The starting design was an 83-residue helical minibinder set against a LysR-family DNA-binding transcriptional regulator from Eubacteriales, possibly a single domain of that protein. All structures and binding outcomes here came from prediction, and none was measured.

Target sequence: MTLNQLNYFVEVVKQSNFTRAAEKLYVSQSTLSKSIRAVEREVEMELINRQAKEFALTPEGQIFYDYAQRILDFYDEQTTALYERLRRTPGSLHLGMPPTAGTIYFFPLLYDYRKLYPAVDLKITEMTSKSVQQLVHEGTLDIGVVIEPFFDDKMVTQTVYTSEAVLVVSKDHPLANRRSVDSADLAQEQFLMVSRDYMYYDVVIDHCKAAGYTPNITFESSQWDLILEMVAAGQGISILPKPLVDKLYSKRVRQIHLKNPTFPWALTLVYRRDKVLTEPMKDFLALCEEGGGR

Starting design: MKNEVLHIIKKISEYAYKDFPEVHDFLDELYDEVKENGTPSEEALKIVDRYYKETNGKDPRLARFLFYLKNKLEKLKEEKKKQ

A model of the two together, with the target as the first chain:
């Protein structure tokens, strides 16, 4: 007795009609009838009442139907669980990135990846940029996302997105109507900063030092949208990635281009140089090359 | 820390090769200097700072890399003095 024979019997019962069941199963009615008779011979009893005017099961046929349905359901449950377990081992990709990197750049790419490779167990973990570096080294992440400057001789790097960081002020700030500002003009301002656990914190500090000052930091948060709300409330200024400010748009703030120095900003993929690339990794990296140039 | 700095110098030198050949040439010399001596000279630090300032209006990414390198070189030099 085979799973195919159980499936044929169950479908005949569901349709209450041999012709419709055969059509749905893409087999001949004679193939379907022979399969059911073979099952009846094996169990040594009639399962379908052929003397009835309308389609009907025998009492034994009803018992058989109930168990056949349970066997098929169990088979489906177990094979699904098996493939999920197998996919977890050979067909997985674990990405780590700062919270905003997905919003800024990776979300459309990840949507395309899931569509192209639906069998891959794709795990995305949001974490601090410094944690990304450590977890890629340990092998916990397959691929990480960091920002420039980033240098690690144990890793391959690939820049995938470039933009700028901008000054963000309340709409009522004296600088609010400027298209650009010299970075040194911000020396006396109160800065609202992202957490020092992010590489971005150090990049902003370096930018301010390059302009000749150390910023007066009055608030730190890992919540980038909270920083923007506090800027909107007039509690200080911030320097934030332009694409993030564009996505979190508020009429209550103004973004202003930074000069002397300017503030380039870039997202970079990282993975271990000594790692043999899995097929999920190769597919992801190739997708980033095709889409990242724009 | 020395090996980290040598790697940074090499990567920035490769970036500068096409559009800033004088910066590339200096960084190659700096690489050899740090590799042999374990630390940059004061003159090398002044040259890194000069190139940082000169590139700032021309290639902001290169300028940022040079500023990052300058900070790393200063830390390397200070560690050598304490020993």
């Amino acid at each position: 007795m085979t799973l195919n024979q159980l499936n044929y019997f169950v479908e005949v019962v569901k349709q209450s009609n041999f012709t419709r069941a055969a059509e749905k199963l893409y087999v001949s009615q004679s193939t379907l009838s022979k399969s059911i008779r073979a099952v009846e011979r094996e169990v040594e009893m009639e399962l379908i009442n052929r003397q009835a005017k309308e389609f009907a099961l025998t009492p034994e046929g009803q018992i058989f139907y109930d168990y056949a349905q349970r066997i098929l359901d169990f088979y489906d449950e177990q094979t699904t669980a098996l493939y999920e377990r197998l996919r977890r081992t050979p067909g997985s990709l674990h990405l780590g990135m700062p919270p905003t990197a997905g919003t800024i750049y990776f979300f459309p790419l990840l949507y395309d990846y899931r569509k192209l490779y639906p069998a891959v167990d794709l795990k995305i973990t949001e974490m601090t940029s410094k944690s990304v570096q450590q977890l890629v080294h340990e092998g916990t992440l397959d691929i990480g996302v960091v920002i420039e400057p980033f240098f690690d001789d144990k890793m391959v790097t690939q820049t995938v997105y470039t933009s700028e960081a901008v000054l963000v002020v309340s709409k009522d700030h004296p600088l609010a109507n400027r298209r650009s500002v010299d970075s040194a003009d911000l020396a006396q301002e109160q800065f609202l900063m992202v957490s020092r656990d992010y590489m971005y914190y150090d990049v902003v500090i370096d930018h301010c030092k390059a302009a000749g000052y150390t910023p007066n930091i009055t608030f730190e948060s890992s919540q980038w949208d909270l920083i923007l709300e506090m800027v909107a409330a007039g509690q200080g200024i911030s320097i934030l990635p332009k694409p993030l400010v564009d996505k979190l748009y508020s009429k209550r703030v103004r973004q202003i281009h930074l000069k002397n120095p300017t503030f380039p900003w870039a997202l970079t993929l990282v993975y271990r140089r000594d790692k043999v690339l899995t097929e999920p990794m190769k597919d992801f990296l190739a997708l980033c090359e095709e889409g990242g140039g724009r | 820390m020395k090996n980290e700095v040598l790697h940074i110098i090499k990567k920035i030198s490769e970036y500068a090769y096409k559009d800033f050949p004088e910066v590339h040439d200096f960084l190659d010399e700096l690489y050899d200097e740090v590799k042999e001596n374990g630390t940059p000279s004061e003159e090398a630090l002044k040259i890194v700072d000069r190139y940082y300032k000169e590139t700032n209006g021309k290639d902001p990414r290169l300028a940022r890399f040079l500023f990052y390198l300058k900070n790393k070189l200063e830390k390397l030099k200070e560690e050598k003095k304490k020993q």

From binder helix 1, His7, Ile8, Lys11 and Ile12 gathered around Phe151 in a target loop. Binder helix 4 met the same loop through Arg61, Arg64, Phe65 and Tyr68, while its Phe67 rested on a target helix at Asp206, Lys209 and Ala210. Binder Asn56, Pro60 and Arg64 lay along the target segment from Pro261 to Pro264. Each step mutated the template, meaning the best design up to that point.

## Step 1: R61I

The predicted effect of R61I was to reduce binding relative to the template. Arg61, in binder helix 4, had formed a salt bridge with target Glu148. The variant could not be placed reliably, but an uncharged isoleucine cannot make that bridge, which probably contributed. The mutation was dropped.

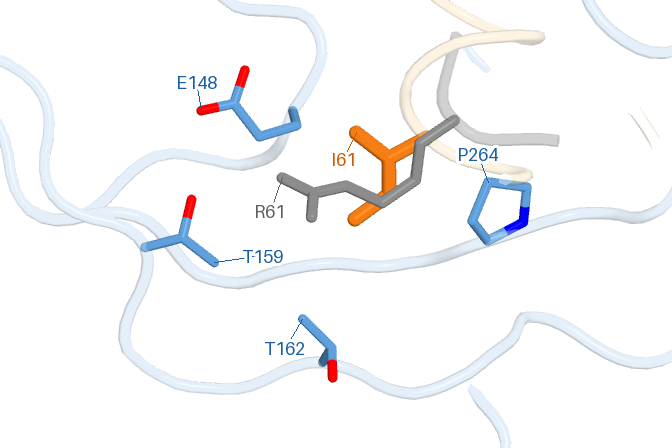
R61I near target Glu148, Thr159, Thr162 and Pro264, with the old side chain gray, the new one orange and target residues blue. Here and below, any dashes link polar atoms that lie close in one sampled model; the discussion ignores those that don't recur across predictions.

## Step 2: P60L

The P60L variant was expected to bind more weakly than the template and was not kept. Pro60, in binder helix 4, had rested against target Pro264. The leucine's position was uncertain, so it is only an inference that the compact ring fitted better than a longer, branched side chain.

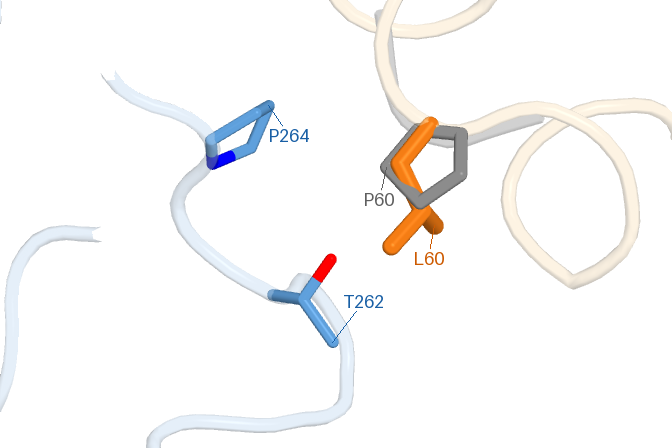
P60L beside target Thr262 and Pro264.

## Step 3: H7K

The computed outcome of H7K was a strongly destabilized complex. Binder His7 had lain against target Phe151, Asp152 and Asp153. Lysine might seem suited to the aspartates, yet it gave no dependable binding mode, suggesting that ring shape mattered more than positive charge. Histidine stayed.

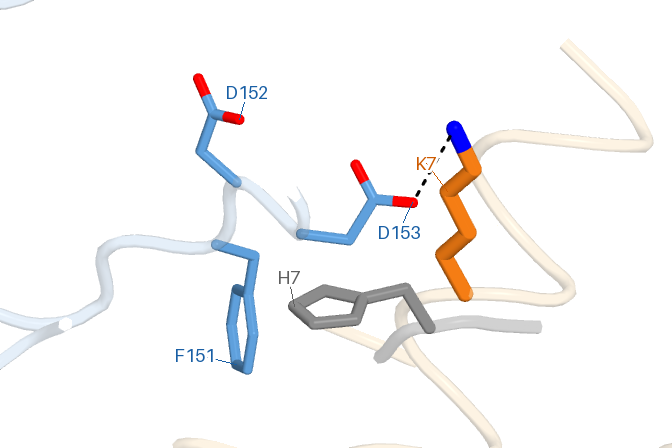
H7K with target Phe151, Asp152 and Asp153.

## Step 4: R64Q

In predicted binding, R64Q was a large improvement, and the variant became the template. In binder helix 4, Arg64 had contacted target Pro149 and Phe263. Gln64 kept Pro149, exchanged Phe263 for target Pro264, and hydrogen-bonded to the Pro264 backbone. Elsewhere, binder Asn56 gained backbone-mediated hydrogen bonds with target Thr262, and binder Arg61 reached target Thr162. The shorter, neutral amide plausibly let the binder settle against the target's main chain.

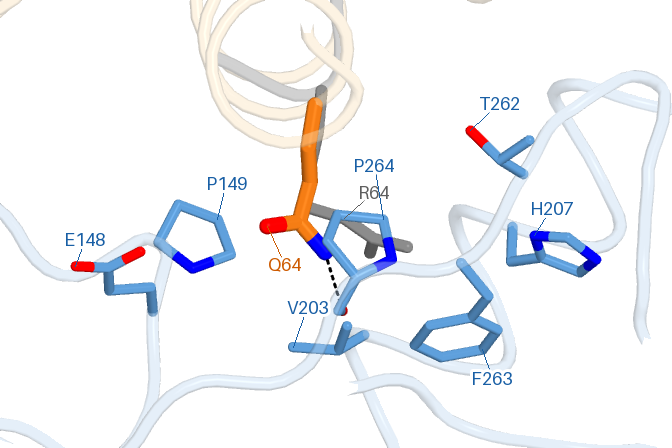
R64Q among target Glu148, Pro149, Val203, His207, Thr262, Phe263 and Pro264.

## Step 5: I12W

What I12W did to modelled binding was reduce it sharply. Ile12, in binder helix 1, had helped to surround target Phe151. No trustworthy arrangement emerged with tryptophan, whose bulky indole may have overfilled the space beside that ring. The template was unchanged.

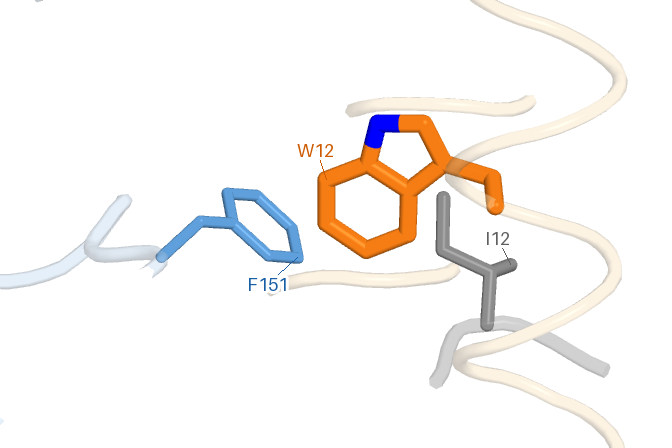
I12W next to target Phe151.

## Step 6: F65Y

The F65Y variant was predicted to show weaker binding than the template. Like Phe65 in binder helix 4, the tyrosine touched target Glu148, Pro149 and Phe151, and it added a hydrogen bond to Glu148. Binder Asn56 lost the bond from its backbone to target Thr262. The new hydrogen bond may not have repaid the cost of stripping water from the hydroxyl. Phenylalanine was retained.

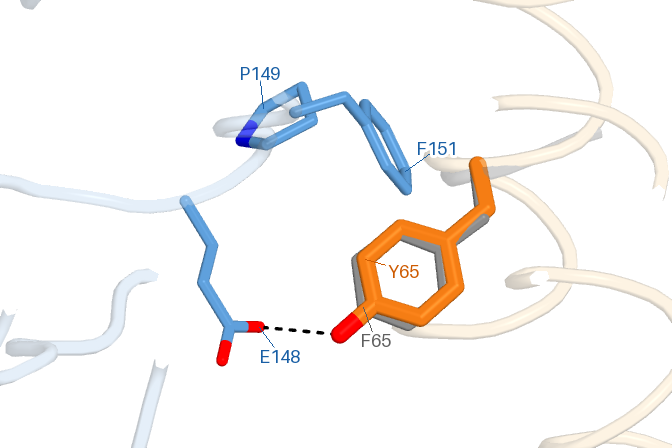
F65Y with target Glu148, Pro149 and Phe151.

## Step 7: R61H

R61H greatly destabilized the modelled complex and was discarded. Binder His61 preserved the arginine's packing against target Thr162 and Pro264, but not its salt bridge to target Glu148, the likeliest cause of the decline. The backbone of binder Asn56 also lost its bond to target Thr262. New hydrogen bonds from binder Lys11 to target Thr157 and the backbone of target Phe150 evidently did not compensate.

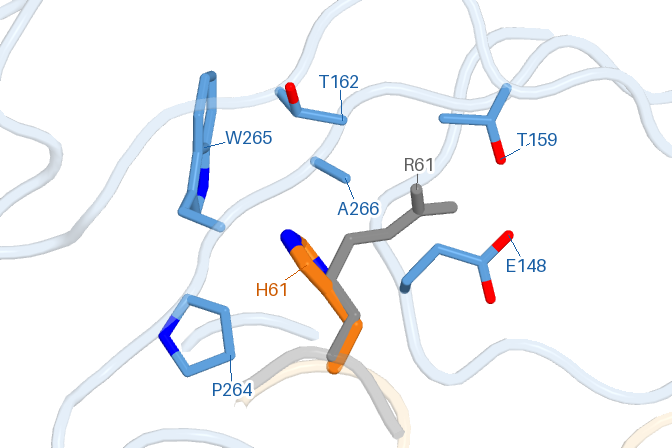
R61H among target Glu148, Thr159, Thr162, Pro264, Trp265 and Ala266.

## Step 8: N56Y

In terms of computed binding, N56Y was a setback from the template. Asn56, in binder helix 3, had leaned on target Pro261 and hydrogen-bonded with target Thr262. Tyrosine contacted target Asn260 and Pro261 without those bonds, and binder Arg61 lost touch with target Thr162. A small amide apparently suited this loop better than a large ring, and asparagine was kept.

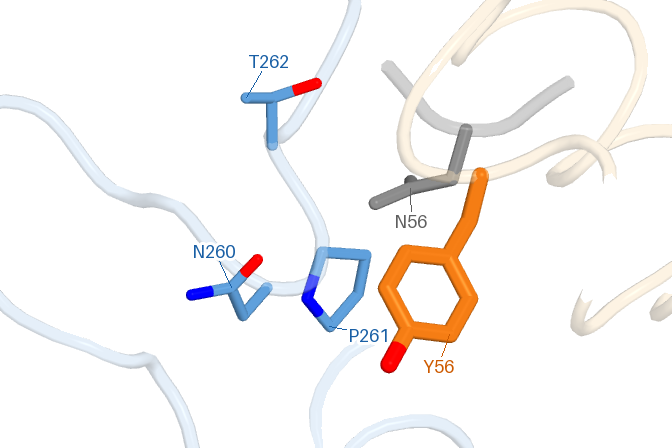
N56Y beside target Asn260, Pro261 and Thr262.

## Step 9: R61N

The effect of R61N on predicted binding was a steep reduction. The variant had no well-defined placement on the target. Asparagine is polar but neutral and short, so it probably could not replace the salt bridge between binder Arg61 and target Glu148. Arginine remained.

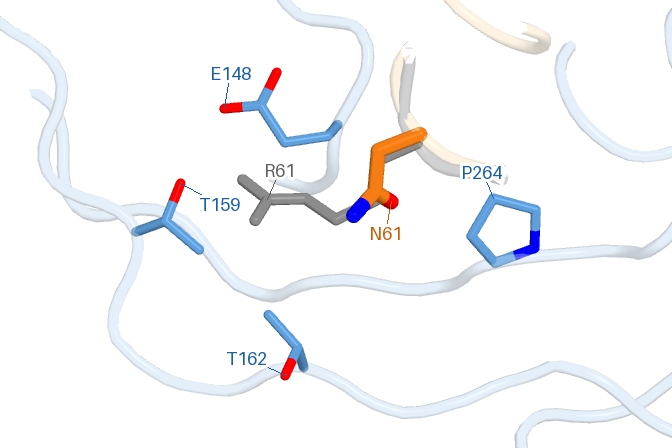
R61N near target Glu148, Thr159, Thr162 and Pro264.

## Step 10: H7R

The H7R variant was expected to bind far more weakly than the template and was set aside. Binder Arg7 touched target Asp153 but gave up the histidine's contacts with Phe151 and Asp152. Binder Lys11 came close to the like-charged target Arg273, and the binder Asn56 backbone lost its bond to target Thr262. As with lysine, a long cation seemed a poor substitute for the compact ring.

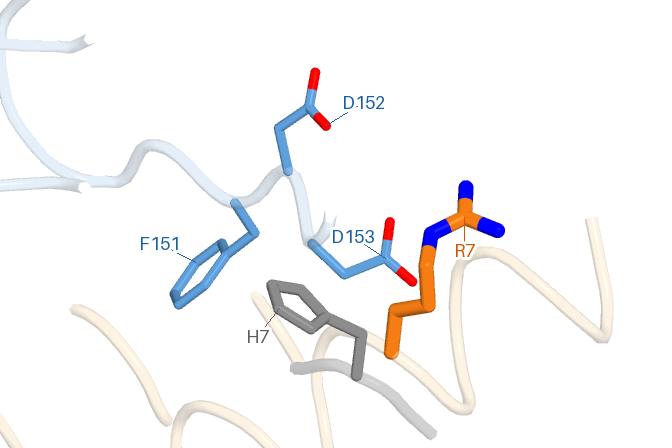
H7R with target Phe151, Asp152 and Asp153.

## Step 11: F65M

The predicted outcome of F65M was a less stable complex. Binder Met65 still reached target Phe151, but no longer Glu148 or Pro149. Together with F65Y, this suggested that the site preferred a broad, flat, wholly nonpolar side chain. The mutation was not carried forward.

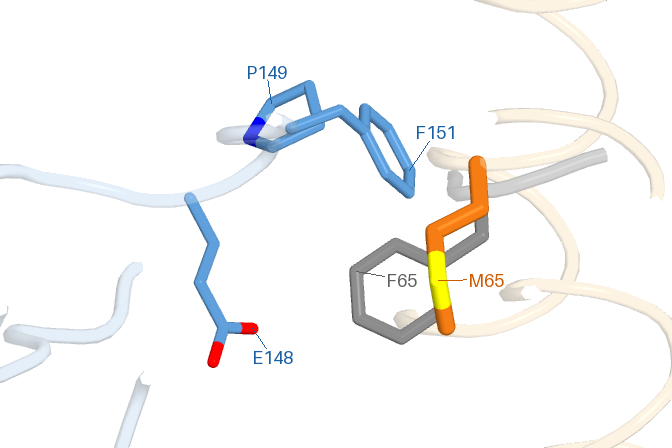
F65M alongside target Glu148, Pro149 and Phe151.

## Step 12: Y68E

For modelled binding, Y68E was a large move backward. Tyr68, in binder helix 4, had covered target Pro149 and Phe151. The variant's contacts could not be established, but replacing an aromatic ring with a carboxylate presumably removed packing and put a charge beside nonpolar residues. Tyrosine stayed.

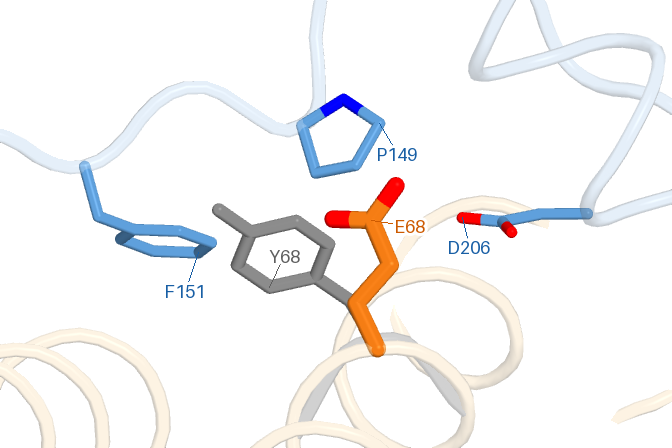
Y68E laid onto the earlier design's pose, with target Pro149, Phe151 and Asp206.

## Step 13: R61Y

What R61Y did to computed binding was lower it greatly, and the template stood. Binder Tyr61 kept contact with target Thr162 and Pro264 and hydrogen-bonded to the backbone of target Ser163, but the Glu148 salt bridge was gone. Target Thr262 also lost hydrogen bonds with binder Asn56 and packing with binder Pro60. Isoleucine, histidine, asparagine and tyrosine together pointed to a need for arginine's charge and reach.

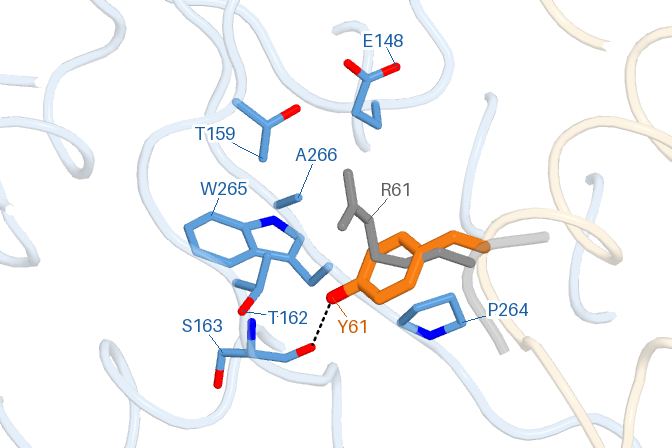
R61Y among target Glu148, Thr159, Thr162, Ser163, Pro264, Trp265 and Ala266.

## Step 14: N71H

The N71H variant was predicted to show much weaker binding than the template and was dropped. Asn71, in binder helix 4, had only grazed target Asp206, and the histidine variant could not be positioned with confidence. The contacts did not explain so large a loss.

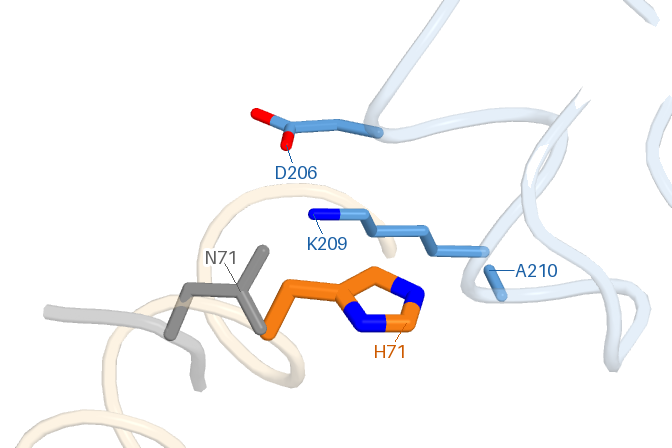
N71H near target Asp206, Lys209 and Ala210.

## Step 15: Y52R

Y52R stabilized the computed complex and was adopted. Tyr52, in binder helix 3, had made only marginal contact with target Ala210 and Pro261, whereas Arg52 hydrogen-bonded to the Ala210 backbone. A long, flexible donor probably reached a carbonyl that the tyrosine had left unused. The bond from the binder Asn56 backbone to target Thr262 disappeared here too, so its loss alone was unlikely to explain the earlier declines.

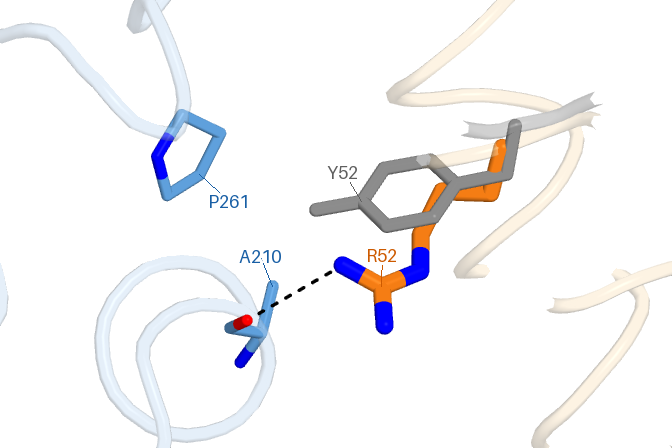
Y52R beside target Ala210 and Pro261.

## The resulting design and the target's preferences

The best design was R64Q/Y52R, which was predicted to bind far better than the starting design, with a confidently modelled interface.

Final design: MKNEVLHIIKKISEYAYKDFPEVHDFLDELYDEVKENGTPSEEALKIVDRYRKETNGKDPRLAQFLFYLKNKLEKLKEEKKKQ

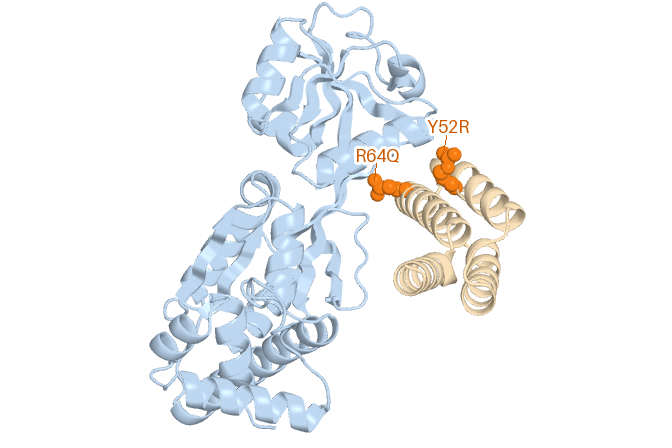
The whole final complex, with the target pale blue, the binder pale orange and the R64Q/Y52R side chains as orange spheres.

The predictions favored a binder that enclosed target Phe151 with His7, Ile8, Lys11, Ile12, Phe65 and Tyr68, the last two also covering target Pro149. Beside this patch, they favored a long cation, binder Arg61, paired with target Glu148. Along target Pro261 to Pro264, the preferred binder residues were a compact Pro60 and the neutral amides Asn56 and Gln64, which bonded to the target backbone. At the target helix, binder Arg52 supplied another bond to backbone, while binder Phe67, which was never varied, provided packing.

The predictions argued against long cations at binder position 7, tryptophan at 12, tyrosine at 56, leucine at 60, loss of the charge at 61, a hydroxylated ring or flexible chain at 65, glutamate at 68 and histidine at 71. New hydrogen bonds to the target backbone accompanied better predicted binding only where the salt bridge and the packing around target Phe151 were both preserved.